# Side-chain changes in a nanobody directed at an anti-sigma B factor antagonist

The site on the anti-sigma B factor antagonist of Butyrivibrio fibrisolvens posed a problem of mixed chemistry. Its largely helical surface placed nonpolar side chains beside hydroxyl groups and charges of both signs, so a binder had to cover the former without stranding the latter away from water. All structures and binding effects described here were computed, and none were measured.

Target sequence: MLTIDKTIDNKNGLFKLEGRLDTNTSRDLSAAFEETLPQLDTLTLDFEKLDYISSAGLRVILFAINTMEDKSQKVKVLHANDSIVEVLELTGFADDLDLE

Starting nanobody (VHH) sequence: QVQLQESGGGLVAAGGSLRLSCAASGNTSDLFIMGWYRQAPGKERELVASIYLMGGTNYADSVKGRFTISRDNAKNTVYLAMASLKPEDTAVYYCAAGEDAEDFRGGLAESDVDYWGQGTQVTVSS

Predicted starting complex, target first:
């Protein structure tokens, strides 16, 4: 189960993710990104309530990274727990994210 | 649906260098992690190095500082630069790839390997 709560304020997007970003739920996030990211100047992902991310989920994050890179912006990630931070570091994703 | 083809193996004197290549063809957009395994005569196959799509790497302790894995995503090719080679490095080297990963510690686990190359022989003479 993944809950996606998006807020757009003056082309600044905030996506709060709750639950698990896995093979089944990554499609929901992918669809939300395809719909929304073209209109944004910045993107922030709040991982405070994100418990798990799979390789399928990371591919969706990569799509966001590439989309915002075309706009010369890094994707900001807030409040990732230690387990998620470890995954991002081990896979090399942390280097391409603004991780706080 | 993915085929892996190794090249670059051969005979080299101890202290020498070799560079292995592994070209992937087919549905290569599905390859989240790639790596190299090796198997010496009479030994179990072991992970040498692996690299994730975004560049995170893992190395066996026995090769750290001597071997470097790299990946060219545009060419769907993974490389293993081997320096300061020792007779103990003599083995068949297998390219391996996985579409998904569930445990990201320790690199490409054998159970996560979906595709294997046919292997290339590396022989290090003393």
């Amino acid at each position: 189960m993944l809950t996606i709560d998006k807020t757009i304020d003056n082309k600044n997007g905030l996506f709060k993710l709750e639950g698990r970003l896995d093979t089944n739920t990554s499609r929901d996030l992918s669809a939300a990104f395809e719909e929304t990211l073209p209109q944004l100047d910045t993107l922030t992902l709040d991982f405070e309530k994100l418990d798990y991310i799979s390789s399928a989920g990371l591919r969706v994050i990569l799509f966001a990274i590439n989309t915002m890179e075309d706009k010369s912006q890094k994707v900001k990630v807030l409040h990732a727990n230690d387990s998620i931070v470890e995954v991002l570091e081990l896979t090399g994703f942390a280097d391409d994210l603004d991780l706080e | 649906q993915v085929q892996l083809q190794e090249s670059g193996g051969g005979l080299v004197a101890a202290g020498g260098s070799l560079r292995l290549s592994c070209a992937a063809s087919g549905n290569t957009s599905d390859l989240f992690i790639m790596g190299w395994y090796r198997q010496a005569p009479g030994k179990e196959r072991e992970l040498v190095a692996s690299i994730y799509l975004m560049g995170g790497t893992n190395y066996a302790d026995s090769v750290k500082g001597r071997f470097t894995i790299s990946r060219d995503n545009a060419k769907n090719t993974v490389y293993l630069a081997m320096a300061s080679l020792k007779p103990e490095d003599t083995a068949v080297y297998y390219c391996a790839a996985g579409e998904d990963a569930e445990d990201f510690r320790g690199g490409l686990a054998e159970s996560d390997v979906d595709y294997w190359g046919q292997g290339t022989q590396v022989t290090v003479s003393s």

Residues were numbered sequentially along each chain, without an antibody numbering scheme. Each mutant was built from and compared with the parent sequence, meaning the best design up to that point.

## 1. G55->N and G56->S

Following G55->N and G56->S in CDR2, the nanobody was predicted to bind more weakly. Binder G56 had formed a backbone-to-backbone hydrogen bond with target T91. Serine instead rested against T91 and bonded to the backbone of target L90, while the new asparagine made no lasting contact. Binder Y52 also lost target L90. Glycine's conformational freedom may have suited this loop, although the changes were not separated.

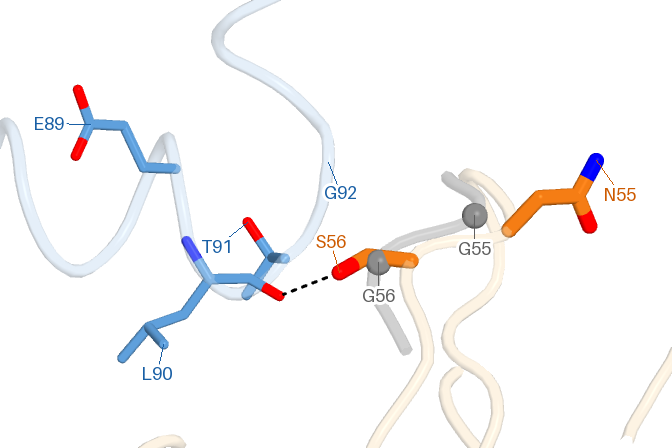
G55->N and G56->S near target L90, T91 and G92, with old side chains in gray, new ones in orange and target residues in blue. In every panel, a dashed line is a polar contact in that particular model; a bond that most other predictions lack is treated as absent in the text.

## 2. N58->I

When introduced into CDR2, N58->I impaired predicted binding. The asparagine had no persistent partner, whereas isoleucine met target L90, and binder D100 gained a salt bridge to target R59. However, binder S29 and F32 lost their contacts with R59. The added nonpolar contact may have come at the cost of fit elsewhere.

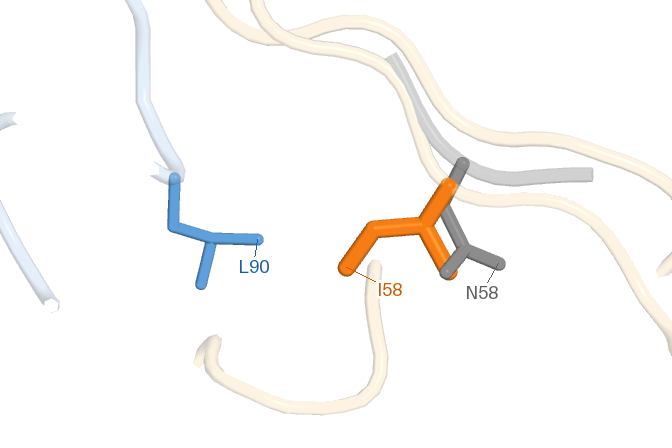
N58->I beside target L90.

## 3. E99->T

Between the parent sequence and the CDR3 mutant E99->T, neither was clearly the better predicted binder. Both residues hydrogen-bonded to target R59 through their backbone, which probably made the glutamate's charge dispensable. The starting sequence remained the parent.

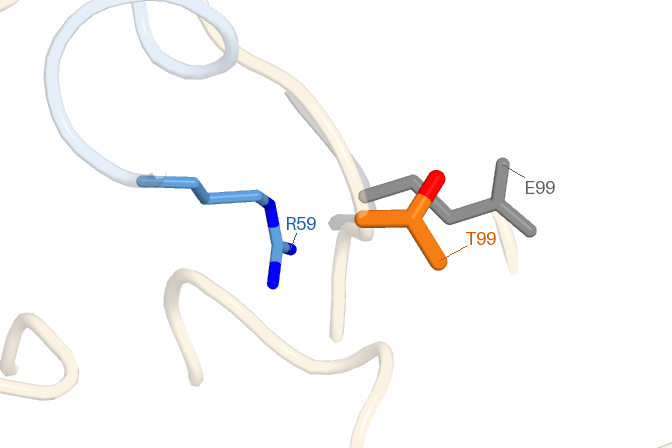
E99->T beside target R59.

## 4. Y52->H

The CDR2 mutant Y52->H was predicted to lower affinity sharply. Tyrosine had lain against target L90 and T91, but histidine retained only T91, and binder S29 lost its backbone bond to target R59. The smaller, more polar ring was probably a poor cover for the leucine.

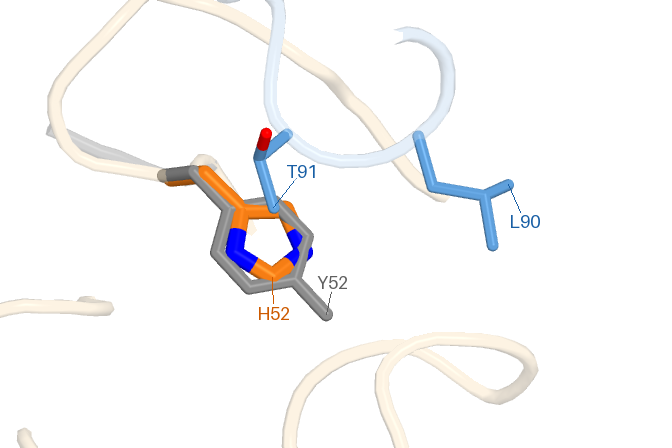
Y52->H beside target L90 and T91.

## 5. M54->L

Introduced into CDR2, M54->L compromised the computed affinity. Methionine had contacted target L62, G92, F93 and D96, and leucine kept all but D96. Branched and less flexible, leucine may have been harder to accommodate here, though the contacts alone did not establish a cause.

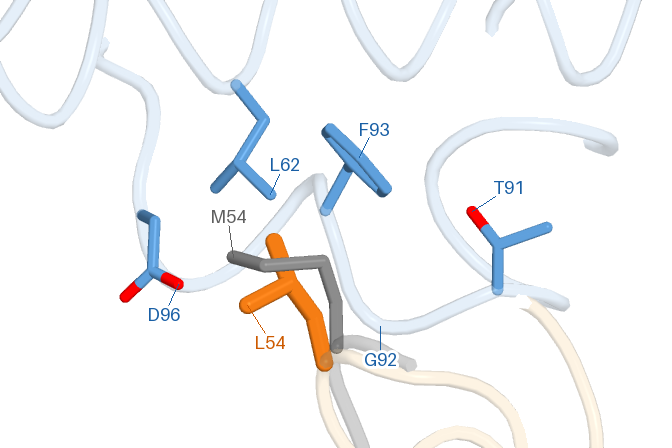
M54->L among target L62, G92, F93 and D96.

## 6. S29->R and L53->Y

With S29->R in CDR1 and L53->Y in CDR2, predicted binding stayed about where it was. Tyrosine settled against target L62, which leucine had only grazed, but the new arginine lacked serine's backbone bond to target R59. Binder D100 gained a salt bridge to R59 as binder F32 lost contact with it. Gains and losses may have cancelled, and neither change was kept.

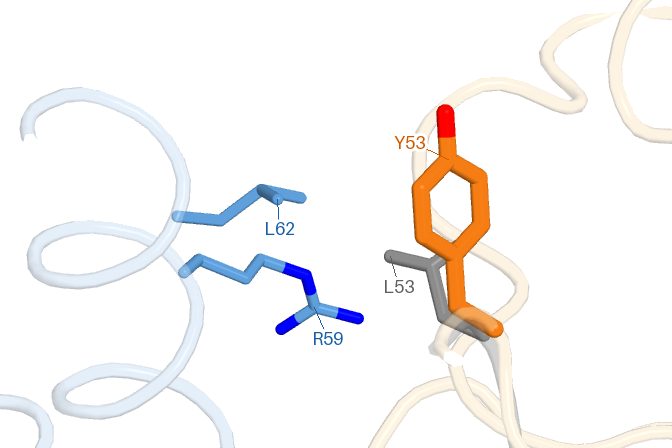
L53->Y near target R59 and L62.

## 7. M54->A and A101->V

Following M54->A in CDR2 and A101->V in CDR3, the nanobody was predicted to bind more strongly. Alanine kept target G92 and F93 while giving up L62 and D96, and valine preserved the backbone hydrogen bond from binder position 101 to target S55. Binder R105 gained contact with target L90, although binder S29 and D100 lost hydrogen bonds to target R59 and S55, respectively.

A smaller residue at position 54 may have let CDR2 sit more comfortably, but neither change was tested alone. Both were carried forward in the new parent sequence.

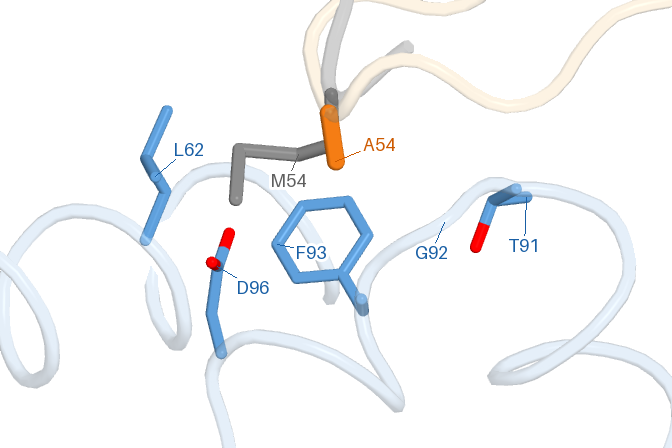
M54->A among target L62, G92, F93 and D96.

## 8. S29->G and Y52->F

When introduced together, S29->G and Y52->F had no appreciable effect on predicted binding. Binder position 29 stayed at the fringe of target R59, and phenylalanine covered target L90 and T91 as tyrosine had. Set beside the histidine result, this suggested that a large, nonpolar ring face mattered more than the hydroxyl. The parent sequence was retained.

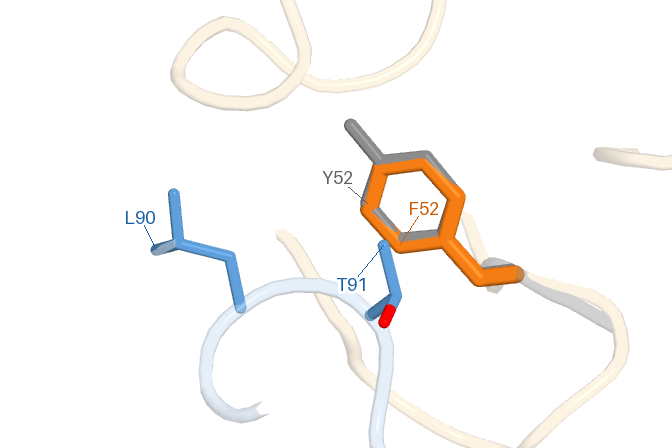
Y52->F beside target L90 and T91.

## 9. F32->S and F104->S

Of the parent sequence and the mutant carrying F32->S in CDR1 and F104->S in CDR3, the parent was by far the better predicted binder. Binder F32 had covered target S55, L58, T91 and F93, and binder F104 had covered target L58, V87 and T91. Serine at 32 offered only a hydrogen bond to S55, while serine at 104 merely brushed V87 and T91.

New hydrogen bonds from binder D100 to target T23 and S55 did not compensate. Uncovering the nonpolar patch around target L58 was the likely cause, though the share of each ring was unresolved.

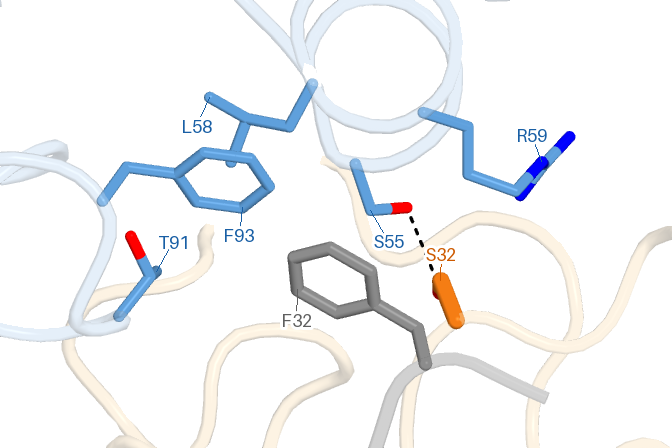
F32->S among target S55, L58, R59, T91 and F93.

## 10. A54->W

The A54->W mutant was predicted to be strongly affinity-lowering. Tryptophan kept alanine's contacts with target G92 and F93, reached L62 and D96, and hydrogen-bonded to the latter. Yet binder F32 lost target T91 and F93, and binder L53 lost target L62. The bulky indole appeared to gain its contacts by displacing other binder side chains.

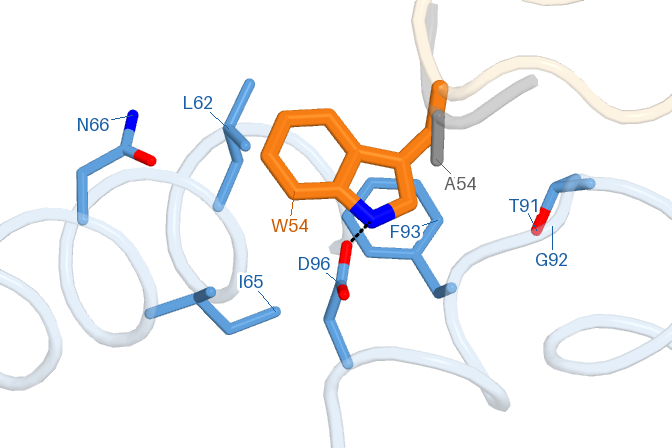
A54->W among target L62, I65, N66, G92, F93 and D96.

## 11. L53->V

Introduced into CDR2, L53->V improved the computed affinity. Leucine had contacted target L62 alone, whereas the shorter valine engaged both L62 and F93. Its compact, beta-branched shape may have fitted these nonpolar residues more snugly. This mutant became the parent sequence.

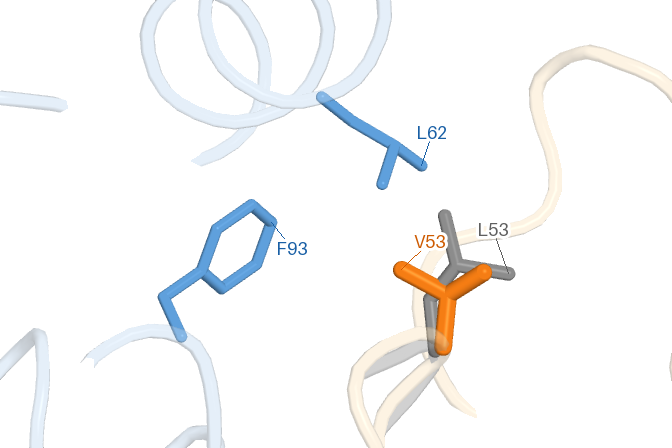
L53->V beside target L62 and F93.

## 12. S29->G

For S29->G on its own, predicted binding remained essentially level. Serine and glycine each had only marginal contact with target R59, so this CDR1 side chain seemed to contribute little. The change was not kept.

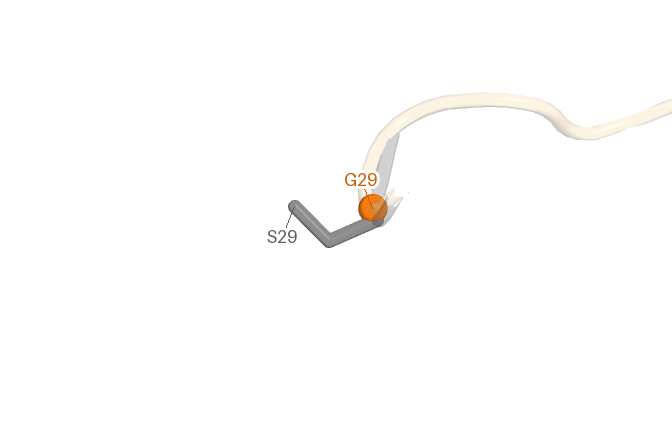
S29->G, with no target residue near enough to be drawn.

## 13. D30->E

Following D30->E in CDR1, the nanobody was expected to bind about as strongly as before. Aspartate lay at the edge of target R59, and the longer glutamate formed no salt bridge with it either. The change preserved the charge without adding an interaction and was not adopted.

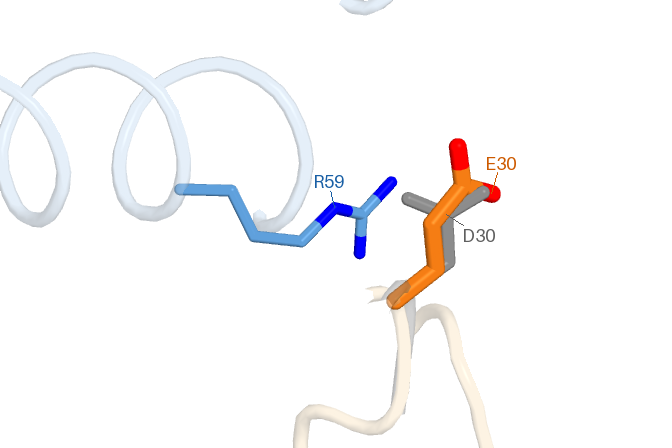
D30->E near target R59.

## 14. S29->D and Y52->H

When introduced together, S29->D and Y52->H severely impaired predicted binding. Aspartate, like serine, only skirted target R59, while histidine again held target T91 but lost L90. Because Y52->H alone had been similarly damaging in an earlier parent, it was the more probable cause.

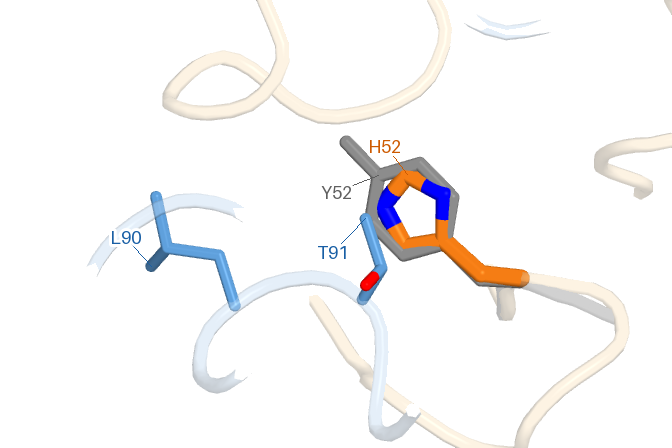
Y52->H beside target L90 and T91.

## 15. F32->G and T57->V

Between the parent sequence and the mutant with F32->G in CDR1 and T57->V in CDR2, the prediction heavily favored the parent. Binder F32 had spanned target S55, L58, R59, T91 and F93, and glycine maintained none of these contacts. Binder position 57 remained peripheral to target L90 with either residue, and binder R105 gained contact with target E86. The missing ring was the likelier explanation, although its removal was not isolated.

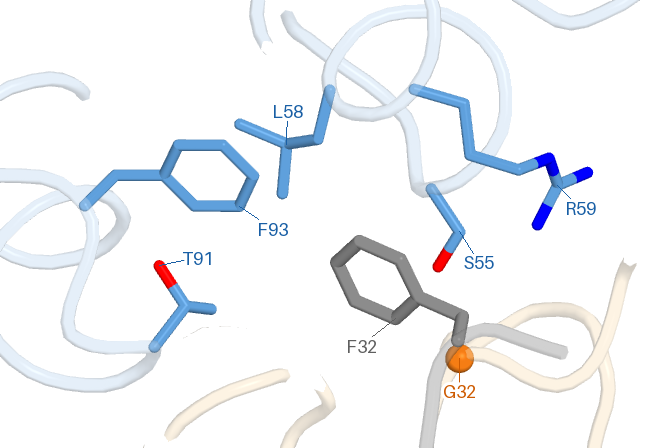
F32->G among target S55, L58, R59, T91 and F93.

## 16. D100->N

The CDR3 mutant D100->N was predicted to be roughly affinity-preserving. Aspartate had formed a salt bridge with target R59, whereas neutral asparagine made only glancing contact with target S55, A56 and R59. The ion pair may have barely repaid the cost of shedding water from its charges. The parent sequence kept D100.

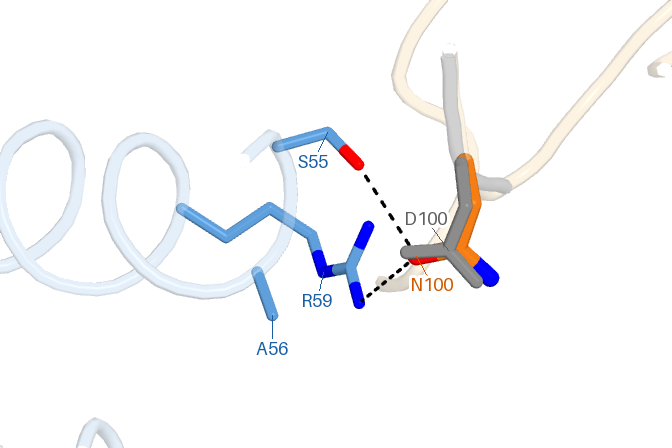
D100->N near target S55, A56 and R59.

## 17. F32->W

Introduced into CDR1, F32->W greatly reduced the computed affinity. Tryptophan retained target S55, L58, R59 and F93 and added a hydrogen bond to S55, but lost T91. Binder V53 lost target F93, and binder D100 exchanged its salt bridge with target R59 for a hydrogen bond to S55. Although binder F104 gained target S54 and S55, the larger ring appeared to disturb a space well matched to phenylalanine.

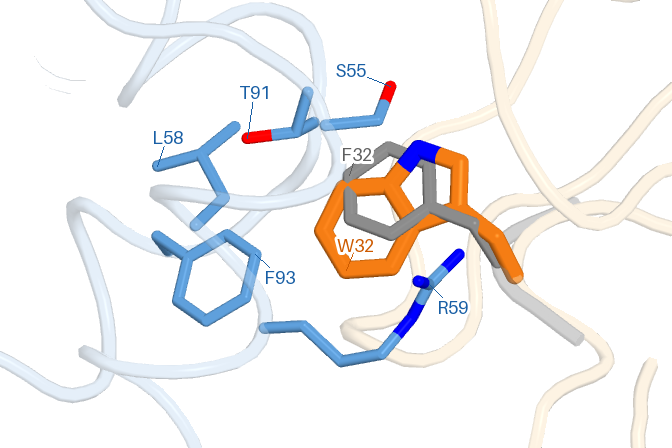
F32->W among target S55, L58, R59, T91 and F93.

## The resulting design and the preferences of the site

The best design overall was mutant 11, which carried L53->V, M54->A and A101->V. It had a confidently modelled interface and was predicted to bind better than the starting nanobody.

Final sequence: QVQLQESGGGLVAAGGSLRLSCAASGNTSDLFIMGWYRQAPGKERELVASIYVAGGTNYADSVKGRFTISRDNAKNTVYLAMASLKPEDTAVYYCAAGEDVEDFRGGLAESDVDYWGQGTQVTVSS

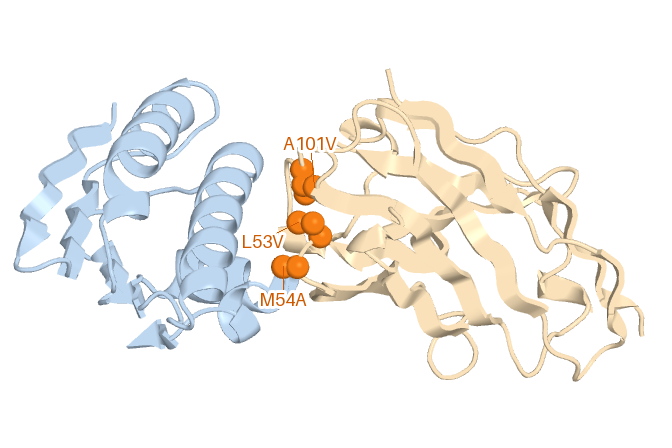
The whole final complex, with the target in pale blue, the binder in pale orange and side chains that differ from the start as orange spheres.

The predictions favored closely fitted nonpolar side chains over target L58, L62, V87, L90, T91 and F93. Binder position 32 was best served by phenylalanine, and position 52 by tyrosine or phenylalanine. Binder F104 completed the cover of target L58, V87 and T91, though it was only replaced together with F32. Valine was preferred at binder position 53, and the small A54, in combination with V101, suited the surface at target G92 and F93.

Around this core, backbone hydrogen bonds joined binder G56, E99 and V101 to target T91, R59 and S55, respectively. Binder R105 lay against target L90 and formed a salt bridge with E86, but was never varied. The side chains tried at binder positions 29, 30, 99 and 100 made little predicted difference, even when a salt bridge was lost.

The predictions argued against histidine at binder position 52, tryptophan at 32, leucine or tryptophan at 54, isoleucine at 58, and replacing G55 and G56 together. Mutants that stripped the ring from position 32 also fared very poorly. Above all, the models favored preserving the fit of the aromatic core over adding contacts that unsettled it.